# Designing a minibinder against a yippee-like protein

A tyrosine stands amid a run of charged residues on a helix of our target, the yippee-like protein of Trypanozoon. What kind of partner suits such a protein? We start from a helical minibinder of 75 residues.

Target sequence: MVQRIRVLHCGVDSYGCGHCGAYFCDKSDVISRNFNGKFGKAYLVSRCFNFYFGPAEEKELMTGKHIVRDAFCSNCDSYFGWTYDFAYEDKERYKVSRFVVERQLLQAIAAGPAAGS

Starting binder: LEELIKEFAKLSPEEQKEVIKEIYLIMKEEGLNYGELLTSFAYEYLGNEPEIFMEVLEFMDASMEEYEKEEEANQ

Co-folded model of the target and the binder:
């Protein structure tokens, strides 16, 4: 099997793939926990790891027209969210290049006992 | 509604922050799920005031972050 996990977490509290545990992002990278995805609560995060994108699609969202790409776990191919490539409305542009991650498709990964040292 | 937005636009950034915080609290009490839309509204007026905008985001996120940390620590 080809190894698909390229980034390992560095002993901080984080989120990973709910199916396989692949590291996605640190909890400190979460910008907002007040977003919504396809499956309920979602988080806006500044960066993700261990993923690949689906095709870019133009979509009319509740907040207006955007260009988005679905994001999939690089280890197990599970869908977990999307990224914004473009926002047509100026008030939505803070989201561009950031990720929406579906909270119920994640699992928490706790930092080790010596993370702060 | 347009008249209320015009009055809101005349407020200082600090006053706008406080109004948005109150709207968020009302949304939570009523069980309304419009946090993303409210964030976009906040960015429209406070995007050029990054520290104030971040204060709004942190306020809106505070109880949800604490709850999520407690749940995740118990996993």
């Amino acid at each position: 099997m080809v190894q698909r996990i390229r980034v390992l977490h560095c002993g901080v509290d984080s989120y990973g793939c709910g199916h396989c545990g692949a590291y996605f992002c640190d909890k400190s990278d979460v910008i907002s926990r007040n977003f919504n995805g396809k499956f309920g609560k979602a988080y806006l995060v500044s960066r993700c790891f261990n993923f690949y994108f689906g095709p870019a699609e133009e979509k009319e969202l509740m907040t207006g027209k955007h260009i988005v790409r679905d994001a999939f776990c690089s280890n197990c191919d599970s869908y977990f969210g999307w990224t914004y490539d473009f926002a047509y409305e100026d008030k939505e542009r803070y989201k561009v290049s950031r990720f929406v991650v579906e909270r119920q498709l994640l699992q928490a990964i706790a930092a080790g006992p010596a993370a702060g040292s | 509604l347009e008249e209320l937005i015009k009055e809101f636009a005349k407020l200082s950034p600090e006053e706008q922050k406080e109004v948005i915080k109150e709207i968020y609290l009302i949304m939570k009490e009523e069980g309304l799920n419009y946090g993303e839309l409210l964030t976009s509204f906040a960015y429209e007026y406070l995007g050029n005031e990054p520290e104030i905008f971040m204060e709004v985001l942190e306020f809106m996120d505070a109880s949800m972050e604490e709850y999520e940390k407690e749940e995740e620590a118990n996993q």

Every structure and binding outcome here is computed, and none is measured. Each candidate is made from the reference, meaning the best design so far, and compared with it. Residues belong to the binder unless marked as the target's.

## Glutamate 72 to tryptophan

In what direction, if any, does this mutation in helix 4 move binding?

Result: Predicted binding stays about where it is. Neither design has a reliable placement on the target, so there are no contacts to interpret. The starting design remains the reference.

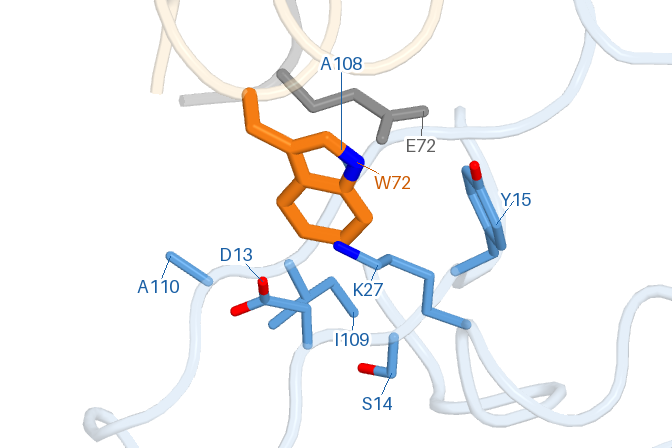
Glutamate 72 to tryptophan near target Tyr15, Lys27 and Ile109, with the old side chain gray, the new one orange and target residues blue. These views use one predicted model apiece and draw its polar contacts as dashes; only those that persist from model to model count as bonds in the text.

## Glycine 35 to alanine, glutamate 36 to proline, leucine 37 to lysine

Imagine a binder differing only by these helix 3 mutations. How does its affinity compare?

Result: Predicted affinity is lower, and the reference stays. Proline can disrupt a helix, but without a trustworthy pose the cause remains open.

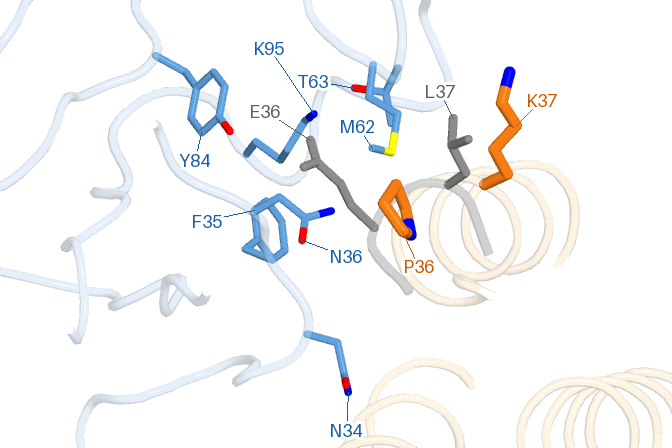
Glutamate 36 to proline and leucine 37 to lysine, with target Phe35, Met62 and Thr63.

## Glycine 35 to serine, glutamate 36 to leucine

Would this candidate outcompete the reference?

Result: No, it is predicted to lose and is dropped. Helix 3 gains a hydroxyl and trades a charge for a hydrophobic group, but the binder's placement is still too uncertain to explain the loss.

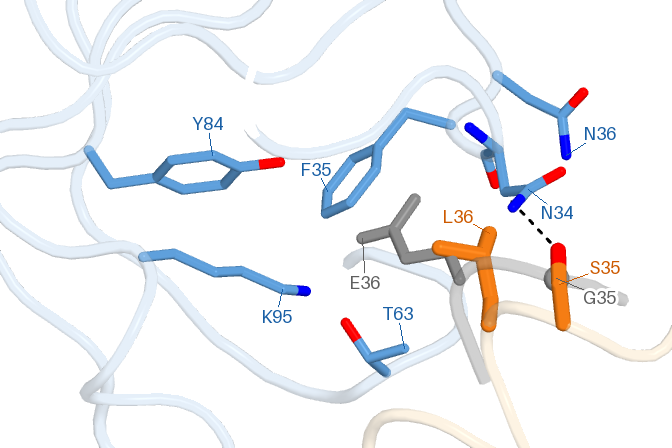
Glycine 35 to serine and glutamate 36 to leucine, with target Asn34, Phe35 and Lys95.

## Methionine 60 to alanine, glutamate 68 to tyrosine

Would you expect this pair to destabilise the complex?

Result: Yes, the modelled complex is likely destabilised, so neither is kept. Helix 4 loses bulk at one position and gains a ring at another, with no dependable contacts to show which matters.

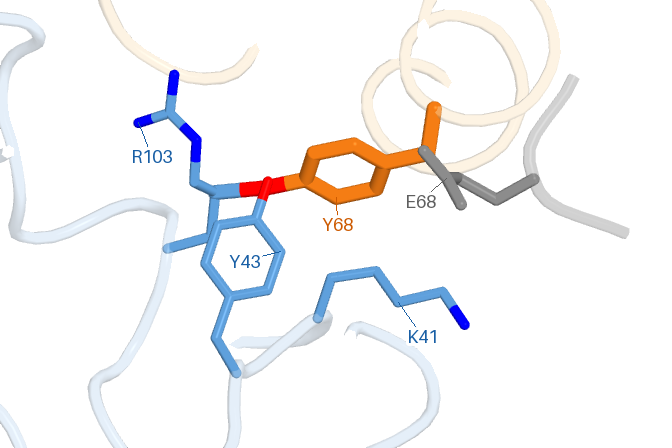
Glutamate 68 to tyrosine near target Lys41, Tyr43 and Arg103, with the old binder laid onto the new pose.

## Methionine 60 to histidine

Which way, if any, does histidine here move binding?

Result: Downward, in the prediction. A polar ring replaces a flexible hydrophobic chain on helix 4, and again no settled pose explains the effect. Methionine stays.

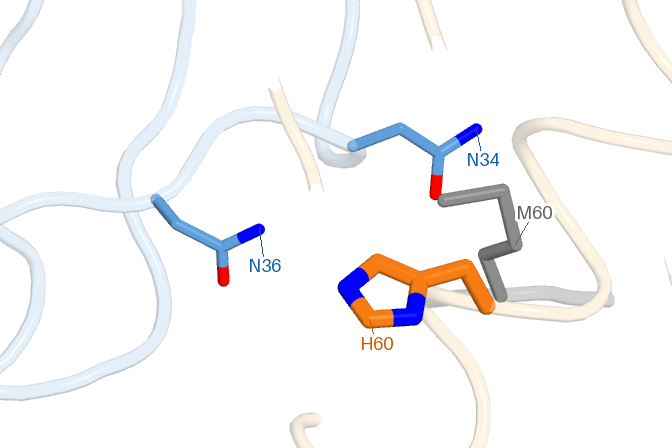
Methionine 60 to histidine near target Asn34 and Asn36, with the old binder laid onto the new pose.

## Aspartate 61 to asparagine

Imagine changing only this helix 4 acid to its amide. How does affinity compare?

Result: Predicted affinity is higher, and this candidate becomes the reference. The binder now adopts a credible pose, in which Asn61 hydrogen bonds to the backbone of target Ile31 and Arg33 and rests against target Ser32 and Arg33.

Unlike charged aspartate, asparagine can donate hydrogen bonds as well as accept them. That probably suits an exposed stretch of backbone.

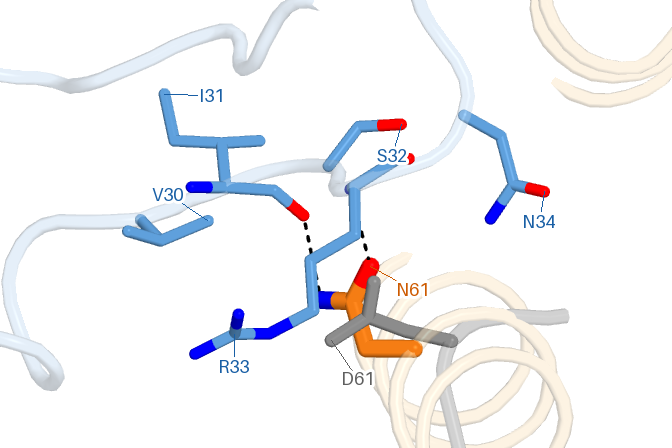
Aspartate 61 to asparagine, with target Ile31, Ser32 and Arg33.

## Leucine 37 to glutamate, tyrosine 43 to phenylalanine, asparagine 61 to phenylalanine

Would this triple mutant outcompete the reference?

Result: No, it is predicted to lose heavily and is discarded. In the reference, helix 3 sets Leu37 against target Met62 and Thr63, and Tyr43 against target Lys91 and Tyr94. The candidate has no reliable pose. Phenylalanine cannot make the side-chain hydrogen bonds of Asn61, though any of the mutations could contribute.

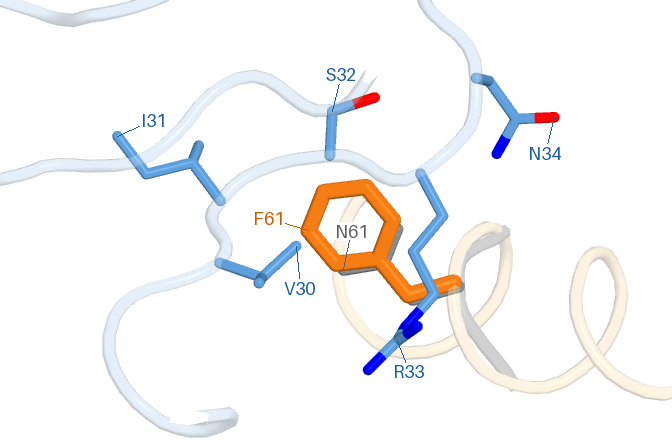
Asparagine 61 to phenylalanine near target Ile31, Ser32 and Arg33, with the candidate laid onto the earlier pose.

## Methionine 64 to glutamine

Would you expect this helix 4 mutation to destabilise the complex?

Result: No, the complex is predicted to be greatly stabilised, giving a new reference. Met64 lies against target Arg33, whereas Gln64 also reaches target Asn34. Elsewhere, the backbone of Asn33 gains a hydrogen bond to target Asn36, and Glu68 meets target Lys41. An amide plausibly suits this polar loop better than methionine does.

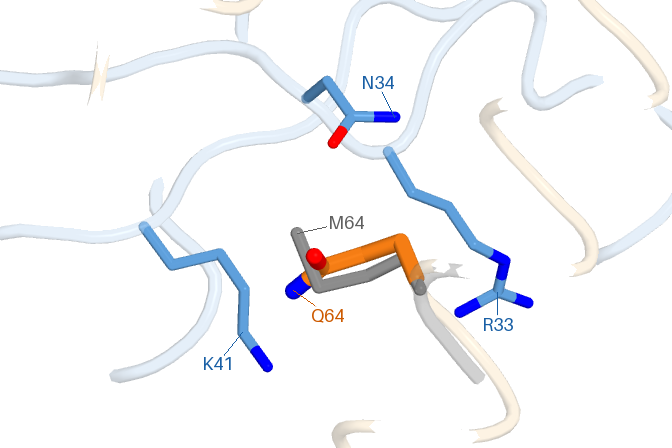
Methionine 64 to glutamine, with target Arg33, Asn34 and Lys41.

## Glutamate 36 to aspartate

In what direction, if any, does shortening this helix 3 acid move binding?

Result: Predicted binding moves downward, so glutamate stays. Both residues touch target Phe35 and Thr63 and bond backbone to backbone with target Asn34. Aspartate, however, loses the hydrogen bond to target Thr63 and the salt bridge to target Lys95, probably for lack of reach.

It escapes the like charge of target Glu92 and bonds to target Asn36, while Ser40 bonds to target Tyr94, but these gains apparently fall short.

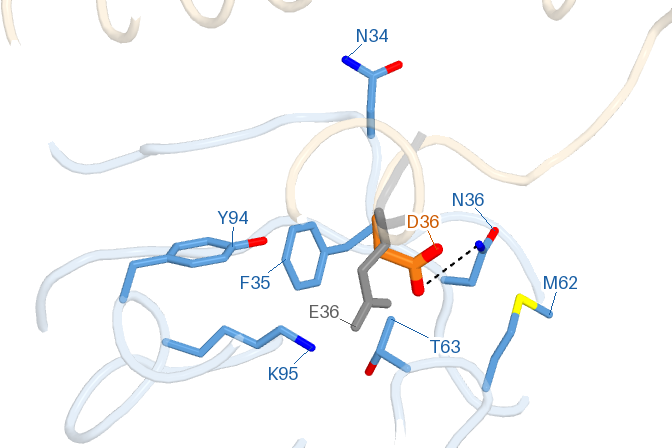
Glutamate 36 to aspartate, with target Asn36, Thr63 and Lys95.

## Asparagine 33 to aspartate, leucine 37 to histidine, serine 63 to valine

Imagine making these mutations together. How does affinity compare?

Result: Computed affinity is higher, and all three are carried forward. On helix 3, His37 preserves leucine's packing with target Met62 and Thr63 and adds a hydrogen bond to that methionine's backbone. Loop residue Asp33 bonds to target Asn36, as the backbone of Asn33 does in the previous design.

Position 63 on helix 4 makes no lasting contact either way, and Met60 loses a backbone hydrogen bond to target Asn34. Histidine's ability to both pack and bond may help, but its share cannot be isolated.

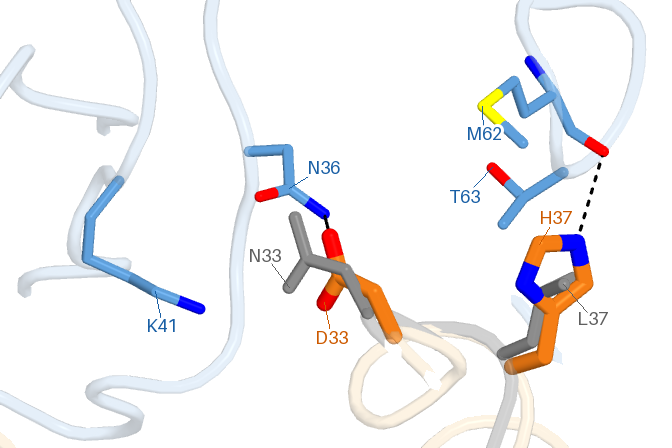
Leucine 37 to histidine and asparagine 33 to aspartate, with target Asn36, Lys41, Met62 and Thr63.

## Tyrosine 43 to glutamine

Would this helix 3 variant outcompete the reference?

Result: No, it is predicted to lose by a wide margin. Gln43 still touches target Tyr94, but exchanges packing against target Lys91 for a hydrogen bond to its backbone. Glu36 also gains a bond to the backbone of target Asn36. The broad aromatic surface seems worth more than these bonds, and tyrosine stays.

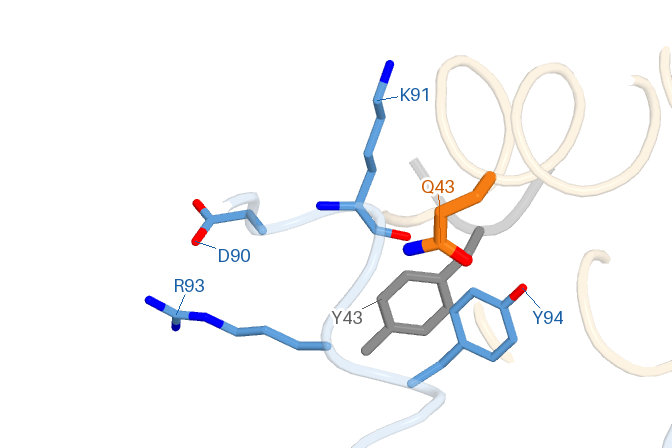
Tyrosine 43 to glutamine, with target Lys91 and Tyr94.

## Serine 40 to leucine

Would you expect leucine here to destabilise the complex?

Result: Yes, severely, according to the prediction. Ser40 on helix 3 sits against target Lys91 and hydrogen bonds to target Glu92. With leucine, the binder has no dependable placement. The larger side chain lacks a hydroxyl and may crowd the target's helix, so serine is retained.

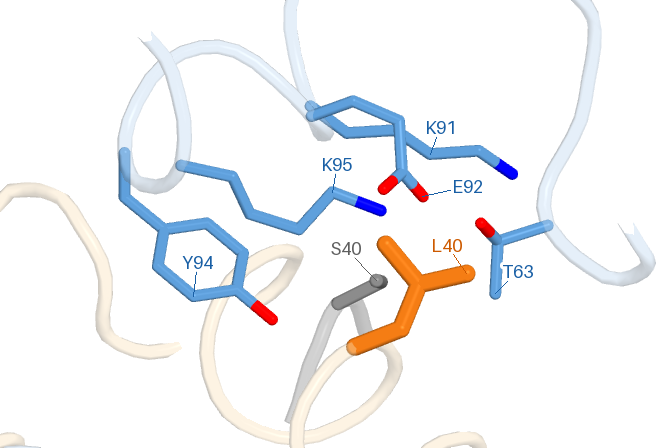
Serine 40 to leucine, with target Lys91, Glu92 and Tyr94.

## Glutamate 36 to glutamine

Which way, if any, does removing this charge move binding?

Result: Downward, as modelled, leaving the reference unchanged. Gln36 keeps the backbone bond with target Asn34 and the packing with target Phe35 and Thr63. It loses the hydrogen bond to that threonine, along with the packing and salt bridge to target Lys95. Length without charge appears insufficient.

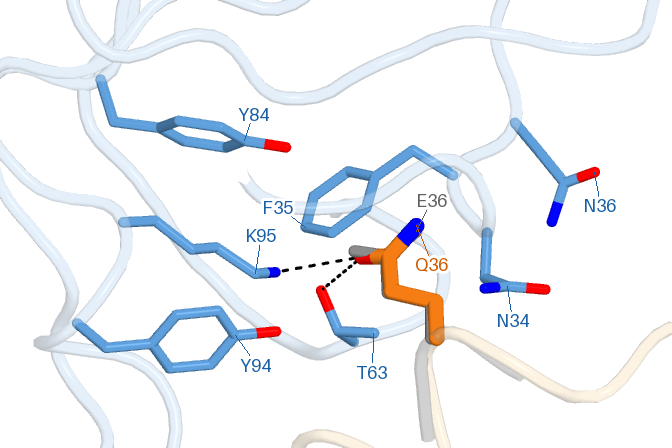
Glutamate 36 to glutamine, with target Phe35, Thr63 and Lys95.

## Leucine 57 to methionine

Imagine this helix 4 mutation alone. How does affinity compare?

Result: Expected affinity is lower, so leucine stays. Either side chain only grazes target Ile31, and the contacts do not explain the difference.

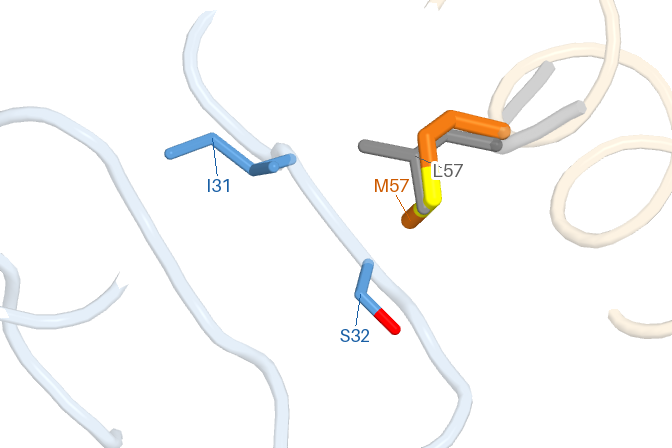
Leucine 57 to methionine, with target Ile31 and Ser32.

## Tyrosine 24 to glutamine, glutamate 44 to lysine

Would this double mutant outcompete the reference?

Result: No, it is predicted to fall far behind and is set aside. In the reference, Tyr24 on helix 2 touches and hydrogen bonds to target Asn34, while Glu44 on helix 3 brushes target Lys91. The candidate's pose is uncertain. Losing the tyrosine, bringing two lysines together, or both could be responsible.

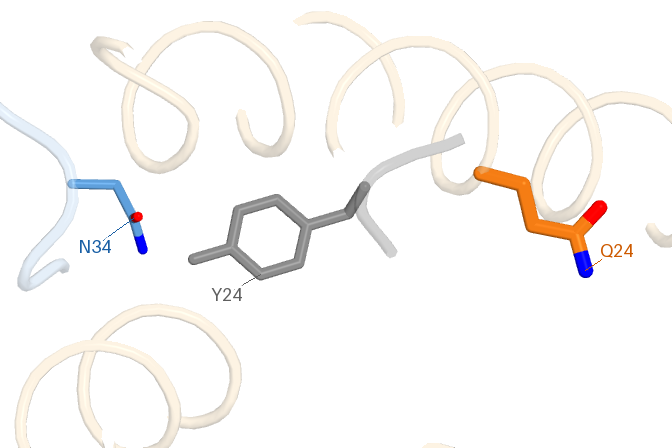
Tyrosine 24 to glutamine near target Asn34, with the candidate laid onto the earlier pose.

## Glutamate 44 to glutamine, valine 56 to isoleucine

Would you expect this pair to destabilise the complex?

Result: No, the modelled complex is likely stabilised, and both mutations enter the reference. Gln44 settles against target Lys91, which glutamate only skims. Position 56 on helix 4 has no persistent target contact before or after. Closer packing at 44 or an effect of isoleucine within the binder could explain the gain.

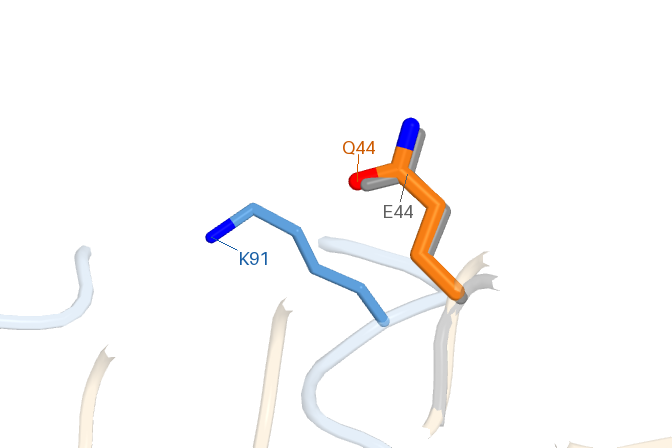
Glutamate 44 to glutamine, with target Lys91.

## Glutamate 36 to serine

In what direction, if any, does serine here move binding?

Result: Sharply downward, in the prediction, so glutamate stays. Ser36 retains the backbone bond with target Asn34 and touches target Phe35, but loses target Thr63 and Lys95 entirely. Glu68 gains contact with target Tyr43. Lacking both reach and charge may explain why serine costs more than aspartate or glutamine.

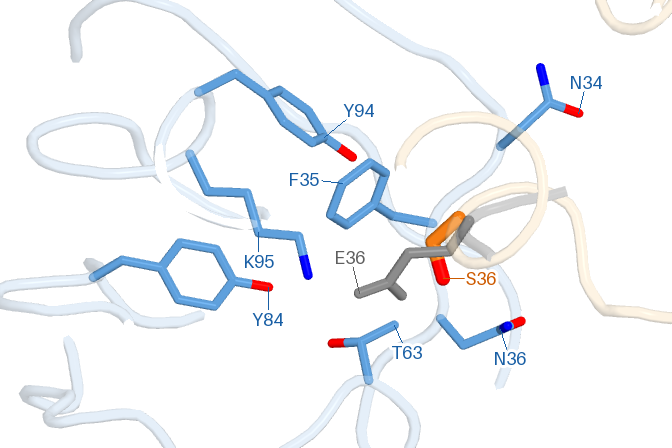
Glutamate 36 to serine, with target Phe35, Thr63 and Lys95.

## Threonine 39 to isoleucine

Imagine only this helix 3 mutation. How does affinity compare?

Result: Predicted affinity is roughly unchanged, and the reference keeps threonine. Both branched side chains lean on target Tyr94, suggesting that the hydroxyl is dispensable. Nearby, Ser40 gains packing with target Lys91 as Gln44 loses it.

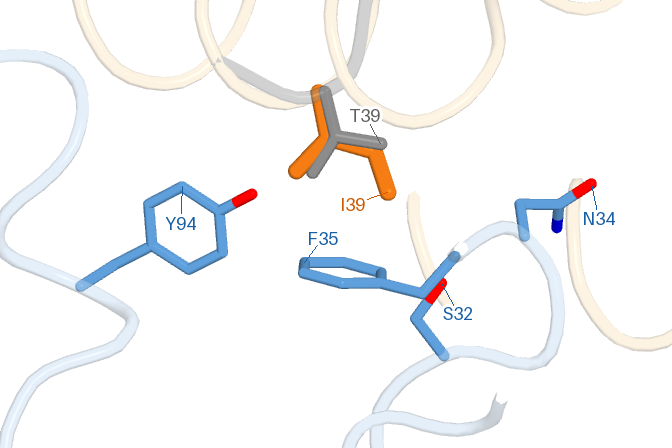
Threonine 39 to isoleucine, with target Phe35 and Tyr94.

## The best design

The overall best is the candidate that introduces glutamate 44 to glutamine and valine 56 to isoleucine. It inherits Asp33, His37, Asn61, Val63 and Gln64. It is predicted to bind far better than the start, through a confidently modelled interface.

Final binder: LEELIKEFAKLSPEEQKEVIKEIYLIMKEEGLDYGEHLTSFAYQYLGNEPEIFMEILEFMNAVQEEYEKEEEANQ

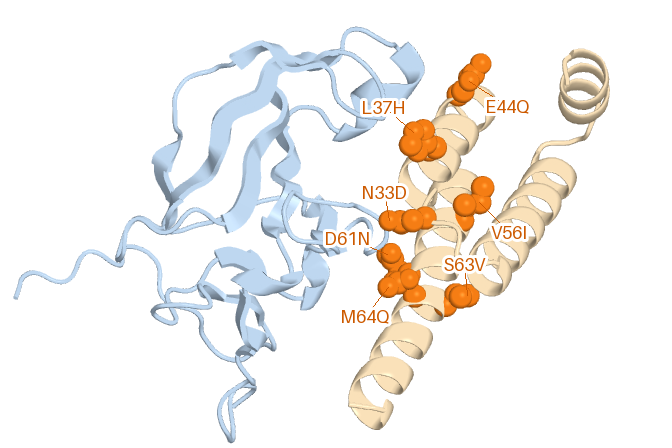
The whole final complex, with the target pale blue, the binder pale orange and side chains that differ from the start as orange spheres.

## What this target wants

On helix 4, the predictions favor neutral amides facing the target loop from Ile31 to Asn34. Asn61 bonds to its backbone and Gln64 packs alongside, and each improves predicted binding as a single mutation. In the final model, Glu65 and Glu68 add salt bridges to target Arg33.

On helix 3, they favor glutamate at 36, with the length and charge to engage target Thr63 and Lys95. They also favor a small hydroxyl side chain at 40 for target Glu92, and tyrosine at 43 against target Lys91 and Tyr94. Position 39 accepts threonine or isoleucine.

Support for other contacts is less direct, because those positions change only in combination. Tyr24 bonds to target Asn34, Asp33 pairs with target Asn36 and Lys41, His37 bonds to the backbone of target Met62, and Gln44 rests on target Lys91.

The predictions argue against shortening or neutralising Glu36, placing bulky leucine at 40, trading the ring at 43 for an amide, or returning to an acid at 61.